A lone arginine stands at one edge of an otherwise acid-rich site on PurS, a subunit of phosphoribosylformylglycinamidine synthase from a Bacillota bacterium. Our binder is an antibody Fv. Every structure and outcome we discuss comes from a model's prediction, and none from an experiment.

The target: MKFQGKIKIKLRPSILDPHAHATMKVLQTQGYSNVESLLIGKFMEVVVEAPSLEEAENLIHLLCQEVLTNPIMEDYELEVREV

The starting design: VH: EVQLVESGGGLIQPGGSLRLSCAASGLTLGLNRISWVRQAPGKGLEWVSVIKLSGSTIYADSVKGRFTISRDNSKNTLYLQMNSLRAEDTAVYYCARLDIGRASWGQGTLVTVSS VL: DIQMTQSPSSLSASVGDRVTITCQASQDISKYLNWYQQKPGKAPKLLIYDATKLQTGVPSRFSGSGSGTDFTFTISSLQPEDIATYYCQQLLLFPFTFGQGTRLEIK

Predicted starting complex, target first:
């Protein structure tokens, strides 16, 4: 069976993001002074073969932990569905 | 239902070797990550080793160079080869899936290292 | 290695008491913390995962809170069957280290 994982990846709040910081400066320079924060993340989709939804979720969590994210710097959210 | 069953424990003299087995059912070892965890009598839990999905292996410093983790996916079985055993290796050895929300533990196998 | 420090090492409480156990990580581990219950002669049992989420089949008197470095495990009303040793474990980085354990006894 095939399953799709949709993965939202964000820096942890304690990690300074230079791209988001620079973009905030541009927003402020252009007069958008009411923007209080900006978070820039990554989105990934992965398709895996597994015998069940539970096994697919476990596999994609492991891929996130081992390869797809940097666990020191990033948090992720995962949604998995059969495709 | 997930089941993990350890075997191969026993009494061994210092410097000896043992091989532990962990037979898994209800999960596929090629899609799951199973650790070895040990507990000395009357003491706390100590993480020992894991084999990652990639096949790379990680060991606690206390066992590096003496213990080797491996798996046979065709038998759905995890192994721990323990060499150069010491008295401080005396413990119940568990295999455990430690994944978030899916933790499963075997019942353990006792390894006693004494003269 | 990430060190996990549990407090207290042991405690005694009466049935019906609120019990609190704390766990402190030597560095930020986000939410990647489990709480286990272990009864004598038995394997550990998962109670709480992701610091706050109750495992299926675990009574609602058990709860967890915290993120980052400071975590709390709570039994809202102690029952006789809760006599056990409790462990925290971080699951951010290998080795997946455990706290030293908290032995809970009934007065």
């Amino acid at each position: 069976m095939k399953f799709q994982g949709k993965i939202k990846i964000k820096l942890r709040p304690s990690i300074l993001d230079p791209h988001a910081h620079a973009t905030m400066k541009v927003l402020q320079t252009q007069g958008y002074s009411n923007v209080e924060s900006l978070l820039i993340g990554k989105f990934m989709e992965v398709v895996v073969e597994a015998p069940s939804l539970e096994e697919a979720e476990n596999l994609i969590h492991l891929l996130c932990q081992e390869v797809l994210t940097n666990p020191i710097m990033e948090d992720y959210e995962l949604e998995v569905r059969e495709v | 239902e997930v089941q993990l069953v350890e075997s191969g424990g026993g009494l061994i003299q210092p410097g000896g070797s043992l091989r532990l087995s962990c037979a898994a059912s209800g999960l596929t070892l090629g899609l799951n990550r199973i650790s070895w965890v040990r507990q000395a009598p009357g003491k706390g839990l100590e993480w020992v080793s894991v084999i990652k999905l990639s096949g790379s292996t990680i060991y606690a410093d206390s066992v590096k160079g003496r213990f080797t983790i491996s798996r046979d996916n065709s038998k759905n079985t995890l192994y721990l080869q323990m060499n150069s055993l010491r008295a401080e290796d005396t413990a119940v050895y568990y295999c455990a899936r430690l994944d978030i929300g899916r933790a499963s533990w075997g019942q353990g196998t006792l390894v006693t290292v004494s003269s | 290695d990430i060190q996990m420090t549990q407090s207290p090492s042991s405690l005694s409480a009466s049935v019906g008491d609120r019990v609190t156990i704390t766990c402190q990580a030597s560095q930020d581990i986000s939410k990647y913390l489990n709480w286990y219950q272990q009864k004598p002669g038995k394997a550990p049992k998962l109670l709480i995962y992701d610091a706050t989420k109750l495992q299926t089949g675990v009574p609602s008197r058990f709860s967890g809170s915290g993120s980052g470095t400071d975590f709390t495990f709570t039994i809202s009303s102690l029952q006789p069957e809760d006599i056990a040793t409790y462990y925290c474990q971080q699951l951010l980085l290998f080795p997946f280290t455990f706290g030293q354990g908290t032995r809970l006894e009934i007065k």

Binder residues carry HC or LC, for heavy or light chain, and are numbered sequentially along each. Residues without a prefix are the target's.

At the start, the heavy chain faces a helical stretch: HC Arg102 pairs with Glu54 and Glu57, while HC Arg33 pairs with Glu66 and rests on Leu62. The light chain meets loops and a strand, with LC Asp28 on that arginine, Arg12, LC Ser30 on Asp75, and leucines against Pro71 and Ile72. We compare each variant with the best design so far, the reference.

We begin with HC Leu98 to Gln and LC Leu92 to Phe, and predicted affinity is essentially unchanged. HC position 98 makes no lasting contact either way. The phenylalanine, in CDR-L3, covers Ile72 as well as Pro71, but LC Asp28 loses its backbone hydrogen bond to Arg12, perhaps offsetting that. We keep neither change.

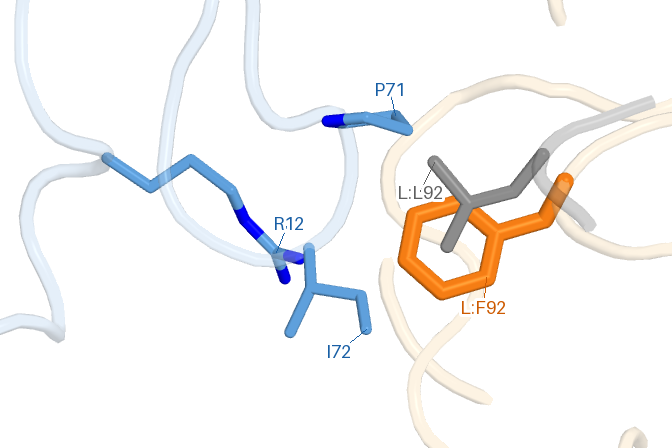
LC Leu92 to Phe near Arg12, Pro71 and Ile72, with the old side chain gray, the new one orange and target residues blue. In every panel, a dashed line is a polar contact in that particular model; a bond that most other predictions lack is treated as absent in the text.

With HC Ile100 to Thr and LC Tyr32 to Trp, predicted affinity holds about level. The tyrosine only brushes Asp75 and Tyr76, whereas the larger tryptophan settles against Tyr76. The threonine gives up a faint touch on Gln65. The reference stands.

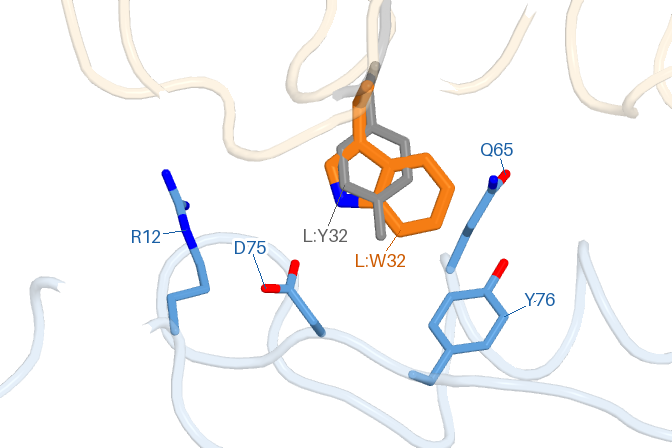
LC Tyr32 to Trp, with Gln65, Asp75 and Tyr76.

Next come LC Ile29 to Phe, LC Ser30 to His and LC Tyr32 to Trp, all in CDR-L1, and predicted affinity increases. The histidine keeps serine's hydrogen bond to Asp75, adds one to Arg12, and lies against Arg12 and Ile72. The tryptophan now rests on Pro71 and hydrogen-bonds to its backbone, while the phenylalanine just grazes Ile72.

Elsewhere, LC Lys31 pairs with Asp75 and HC Thr28 bonds to Glu55, though HC Leu31 and HC Asn32 let go of Asn58. We cannot yet divide the credit, and all three changes enter the reference.

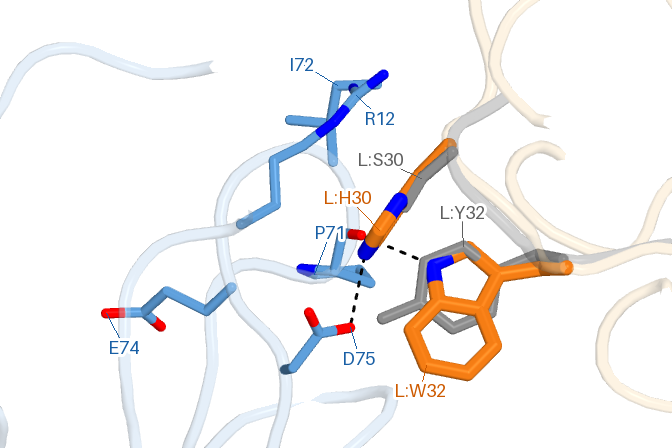
LC Ser30 to His and LC Tyr32 to Trp near Arg12, Pro71, Ile72 and Asp75, with the old binder laid onto the new pose.

HC Leu27 to Phe together with HC Leu53 to Val brings a predicted gain. HC position 27 skims Glu55 before and after, and the shorter valine, in CDR-H2, draws back from Leu62. These contacts do not explain the result. Both changes carry forward.

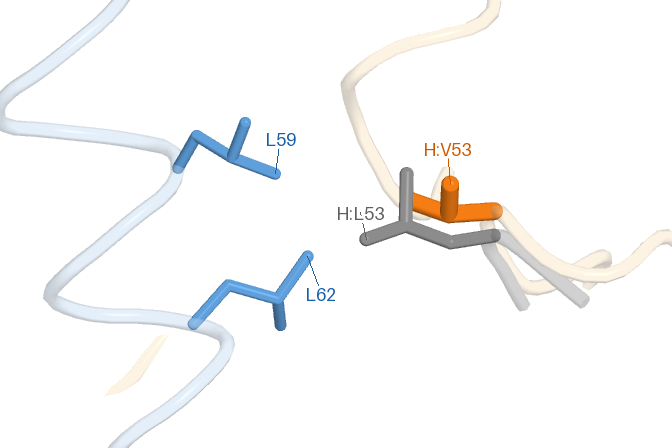
HC Leu53 to Val, beside Leu59 and Leu62.

Now we take HC Thr28 to His, HC Leu31 to Phe and HC Arg102 to Leu: predicted affinity decreases sharply. The model cannot place this variant reliably, so we know only what is removed. The threonine bonds to Glu55, the leucine lightly touches the helix, and the arginine holds Asn58. Any of these could matter, and we discard the set.

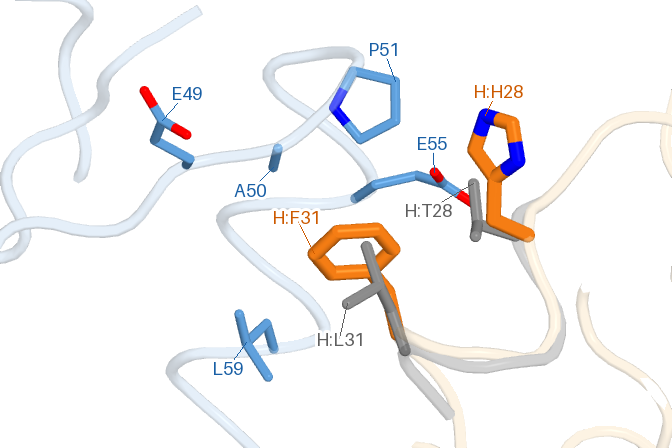
HC Leu31 to Phe and HC Thr28 to His, around Pro51, Glu55 and Leu59.

LC Trp32 to Phe, on its own, gives a predicted loss. Phenylalanine still sits on Pro71, but it has no ring NH to offer the backbone carbonyl, and LC His30 slips off Ile72. Tryptophan probably contributes a well-placed donor as well as a flat surface, and it stays.

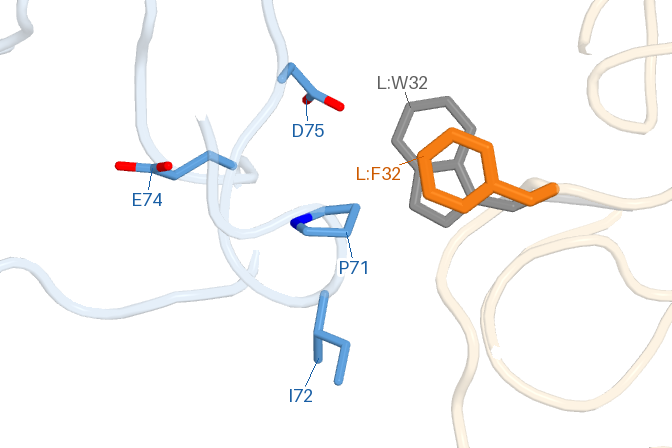
LC Trp32 to Phe, with Pro71, Ile72, Glu74 and Asp75.

When we try HC Ile100 to Thr alone, predicted affinity increases. In the reference, this CDR-H3 isoleucine leans on Gln65. Threonine makes no lasting contact, and LC Trp32 takes over that surface, so the smaller residue may be making room. The same change was part of a neutral pair earlier, which suggests that context matters. This is our new reference.

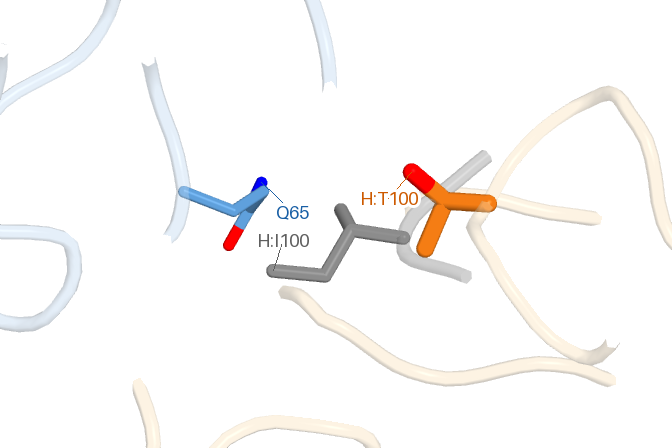
HC Ile100 to Thr, next to Gln65.

Pairing HC Thr28 to Ile with LC Asp28 to Glu produces a large predicted loss. Isoleucine, lacking a hydroxyl, trades the hydrogen bonds to Glu55 for contact with Pro51. The longer glutamate still pairs with Arg12, but nearby LC His30 loses its bonds to Arg12 and the Glu74 backbone. Either change could be responsible, and neither is kept.

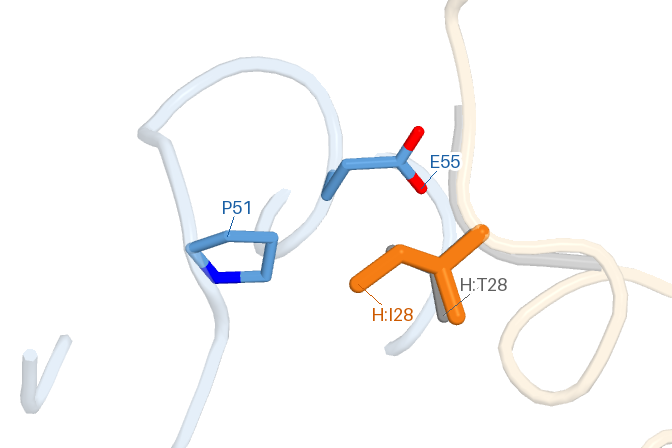
HC Thr28 to Ile, between Pro51 and Glu55.

For LC His30 to Ser with LC Trp32 to Lys, predicted affinity decreases steeply. Serine retains only a contact with Arg12. Lysine might seem suited to an acidic target, but it merely brushes Gln65 and Tyr76, leaving Pro71 without the indole. The salt bridge from LC Lys31 to Asp75 goes too. Both rings remain in the reference.

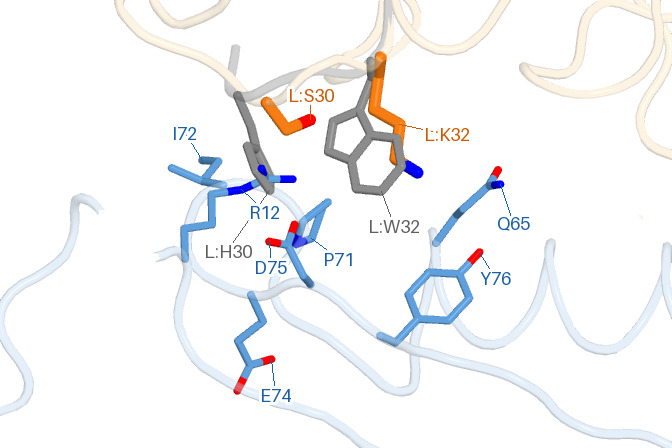
LC His30 to Ser and LC Trp32 to Lys, with Arg12, Gln65, Pro71 and Asp75.

The next variant combines HC Thr28 to His, LC Trp32 to Tyr and LC Leu92 to Trp, and the predicted loss is large. These changes disturb the bonds to Glu55 and the packing around Pro71 and Ile72 at once. With no trustworthy pose, we cannot single out a cause, and we set it aside.

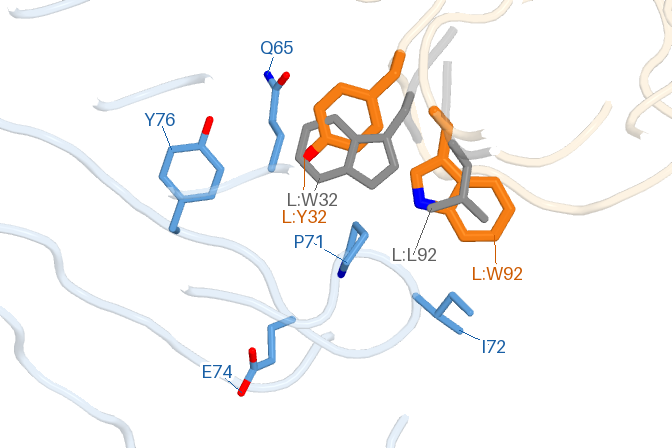
LC Trp32 to Tyr and LC Leu92 to Trp, around Gln65, Pro71 and Ile72.

We turn to LC His30 to Thr, and predicted affinity decreases markedly. Histidine spans Arg12, Ile72, Glu74 and Asp75, while threonine scarcely reaches Arg12. Its neighbours suffer as well: LC Lys31 loses Asp75, and LC Trp32 its bond to Pro71. New heavy-chain hydrogen bonds to Asn58 and Gln65 apparently cannot compensate, so we keep histidine.

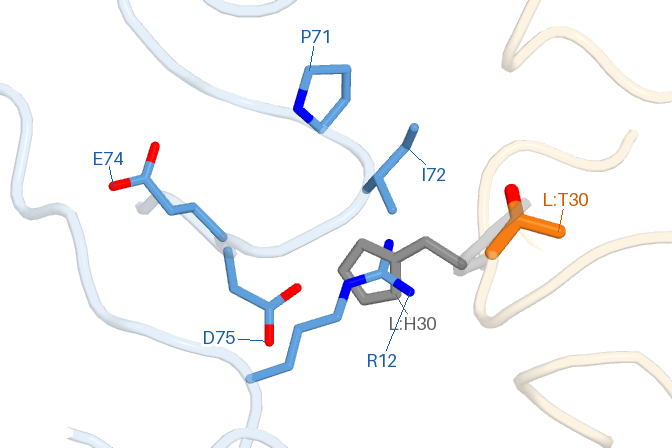
LC His30 to Thr, among Arg12, Ile72, Glu74 and Asp75.

LC Phe29 to Val plus LC Leu92 to Lys yields a substantial predicted loss. Valine gives up a light touch on Ile72. Lysine still contacts Ile72 but leaves Pro71, and it brings a charge to a nonpolar patch. The smaller valine might also support CDR-L1 less well. We cannot separate these effects, and retain neither change.

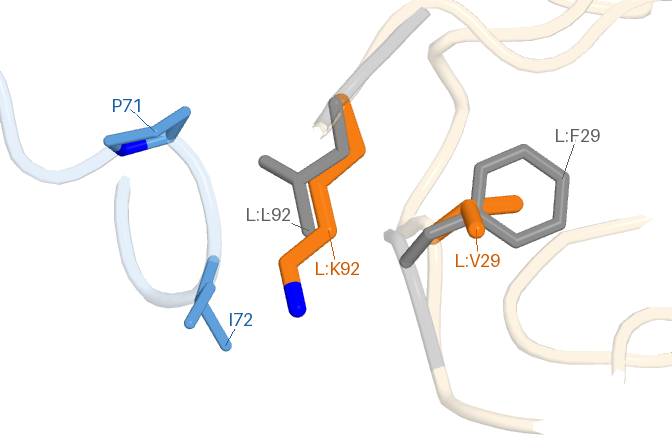
LC Leu92 to Lys and LC Phe29 to Val, near Pro71 and Ile72.

With HC Arg33 to Ala, HC Arg102 to Met and LC Leu92 to Glu, predicted affinity decreases greatly. No dependable pose emerges. The variant removes the partners of Glu66 and Glu54 and replaces the leucine on Pro71 and Ile72 with an acid. A poorer charge match is a plausible cause, and the reference is unchanged.

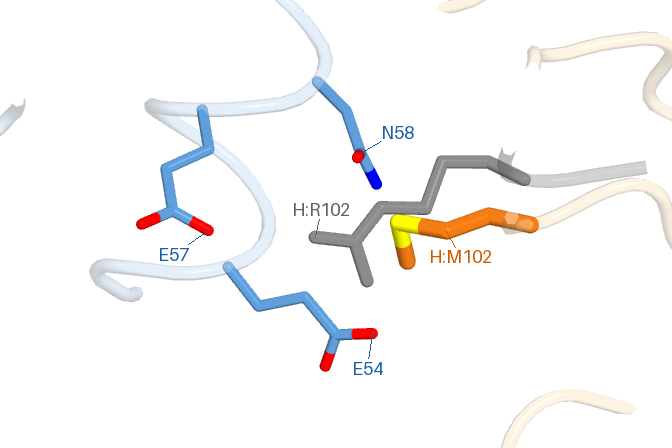
HC Arg102 to Met near Glu54, Glu57 and Asn58, with the variant laid onto the earlier design's pose.

LC His30 to Ser by itself restores the starting residue, at a large predicted loss. Serine touches only Arg12, LC Lys31 parts from Asp75, and LC Trp32 no longer lies against Gln65 or Pro71. As with threonine, a small hydroxyl side chain seems unable to hold this loop in place. Histidine stays.

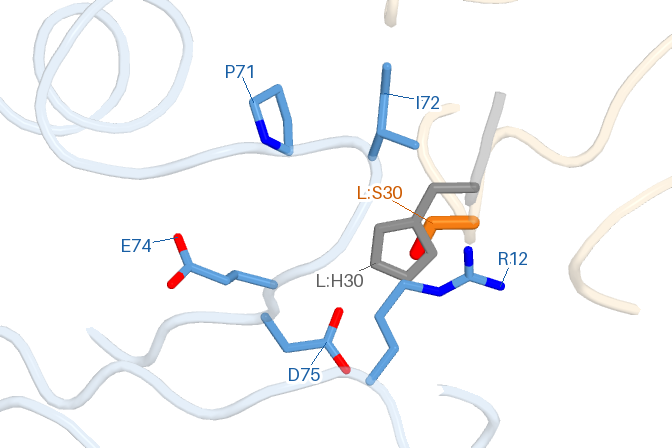
LC His30 to Ser, with Arg12, Pro71, Ile72, Glu74 and Asp75.

Changing HC Leu31 to Pro and HC Arg97 to Met gives a heavy predicted loss. The original residues make only glancing contacts, the leucine around Leu59 and the arginine with Asn58. However, HC Thr28 loses its side-chain bond to Glu55. Proline may reshape CDR-H1, or the arginine may support CDR-H3. We drop both changes.

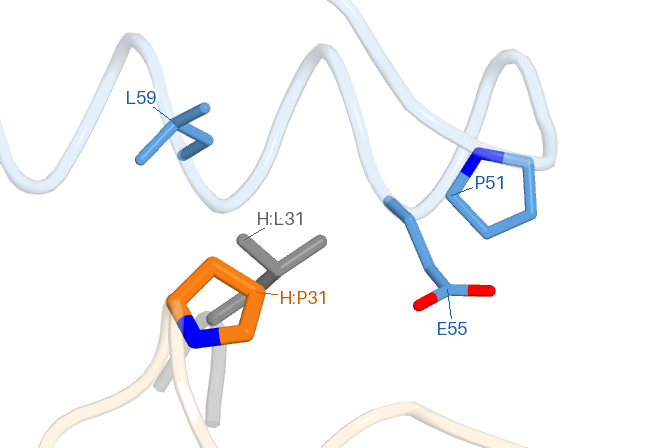
HC Leu31 to Pro, near Pro51, Glu55 and Leu59.

With HC Arg33 to Ile, predicted affinity decreases strongly. Isoleucine preserves the packing on Leu62 but cannot form the salt bridge to Glu66, and LC His30 loses its bond to the Glu74 backbone. This suggests that arginine's charged tip matters beyond its nonpolar stem, and we keep it.

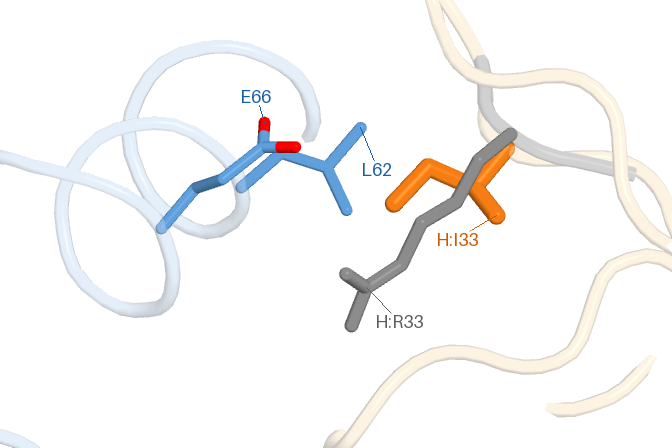
HC Arg33 to Ile, with Leu62 and Glu66.

The best design overall is therefore the reference that took on HC Thr100. It also carries HC Phe27, HC Val53, LC Phe29, LC His30 and LC Trp32. Its predicted gain over the start is large, and its modelled interface is moderately confident.

Its sequence: VH: EVQLVESGGGLIQPGGSLRLSCAASGFTLGLNRISWVRQAPGKGLEWVSVIKVSGSTIYADSVKGRFTISRDNSKNTLYLQMNSLRAEDTAVYYCARLDTGRASWGQGTLVTVSS VL: DIQMTQSPSSLSASVGDRVTITCQASQDFHKWLNWYQQKPGKAPKLLIYDATKLQTGVPSRFSGSGSGTDFTFTISSLQPEDIATYYCQQLLLFPFTFGQGTRLEIK

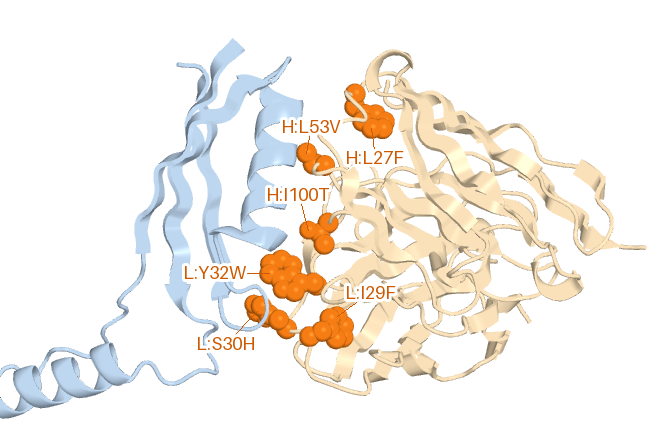
The whole final complex, with the target pale blue, the binder pale orange and side chains that differ from the start as orange spheres.

So what does this target want? The predictions favor histidine at LC position 30, bridging Arg12, Ile72, Glu74 and Asp75, and tryptophan at LC position 32, covering Pro71 and bonding to its backbone. They favor arginine at HC position 33, for Glu66 and Leu62, and the small threonine over isoleucine at HC position 100. Single changes support each of these.

The evidence is less direct for HC Thr28 as a hydrogen-bonding partner of Glu55, HC Arg102 on Glu54 and Asn58, and a nonpolar LC Leu92 on Pro71 and Ile72. LC Asp28 and LC Lys31 supply opposite charges for Arg12 and Asp75. The predictions argue against shrinking the rings at LC positions 30 and 32 or removing the charge facing Glu66, and, more tentatively, against putting a charge on the Pro71 and Ile72 patch.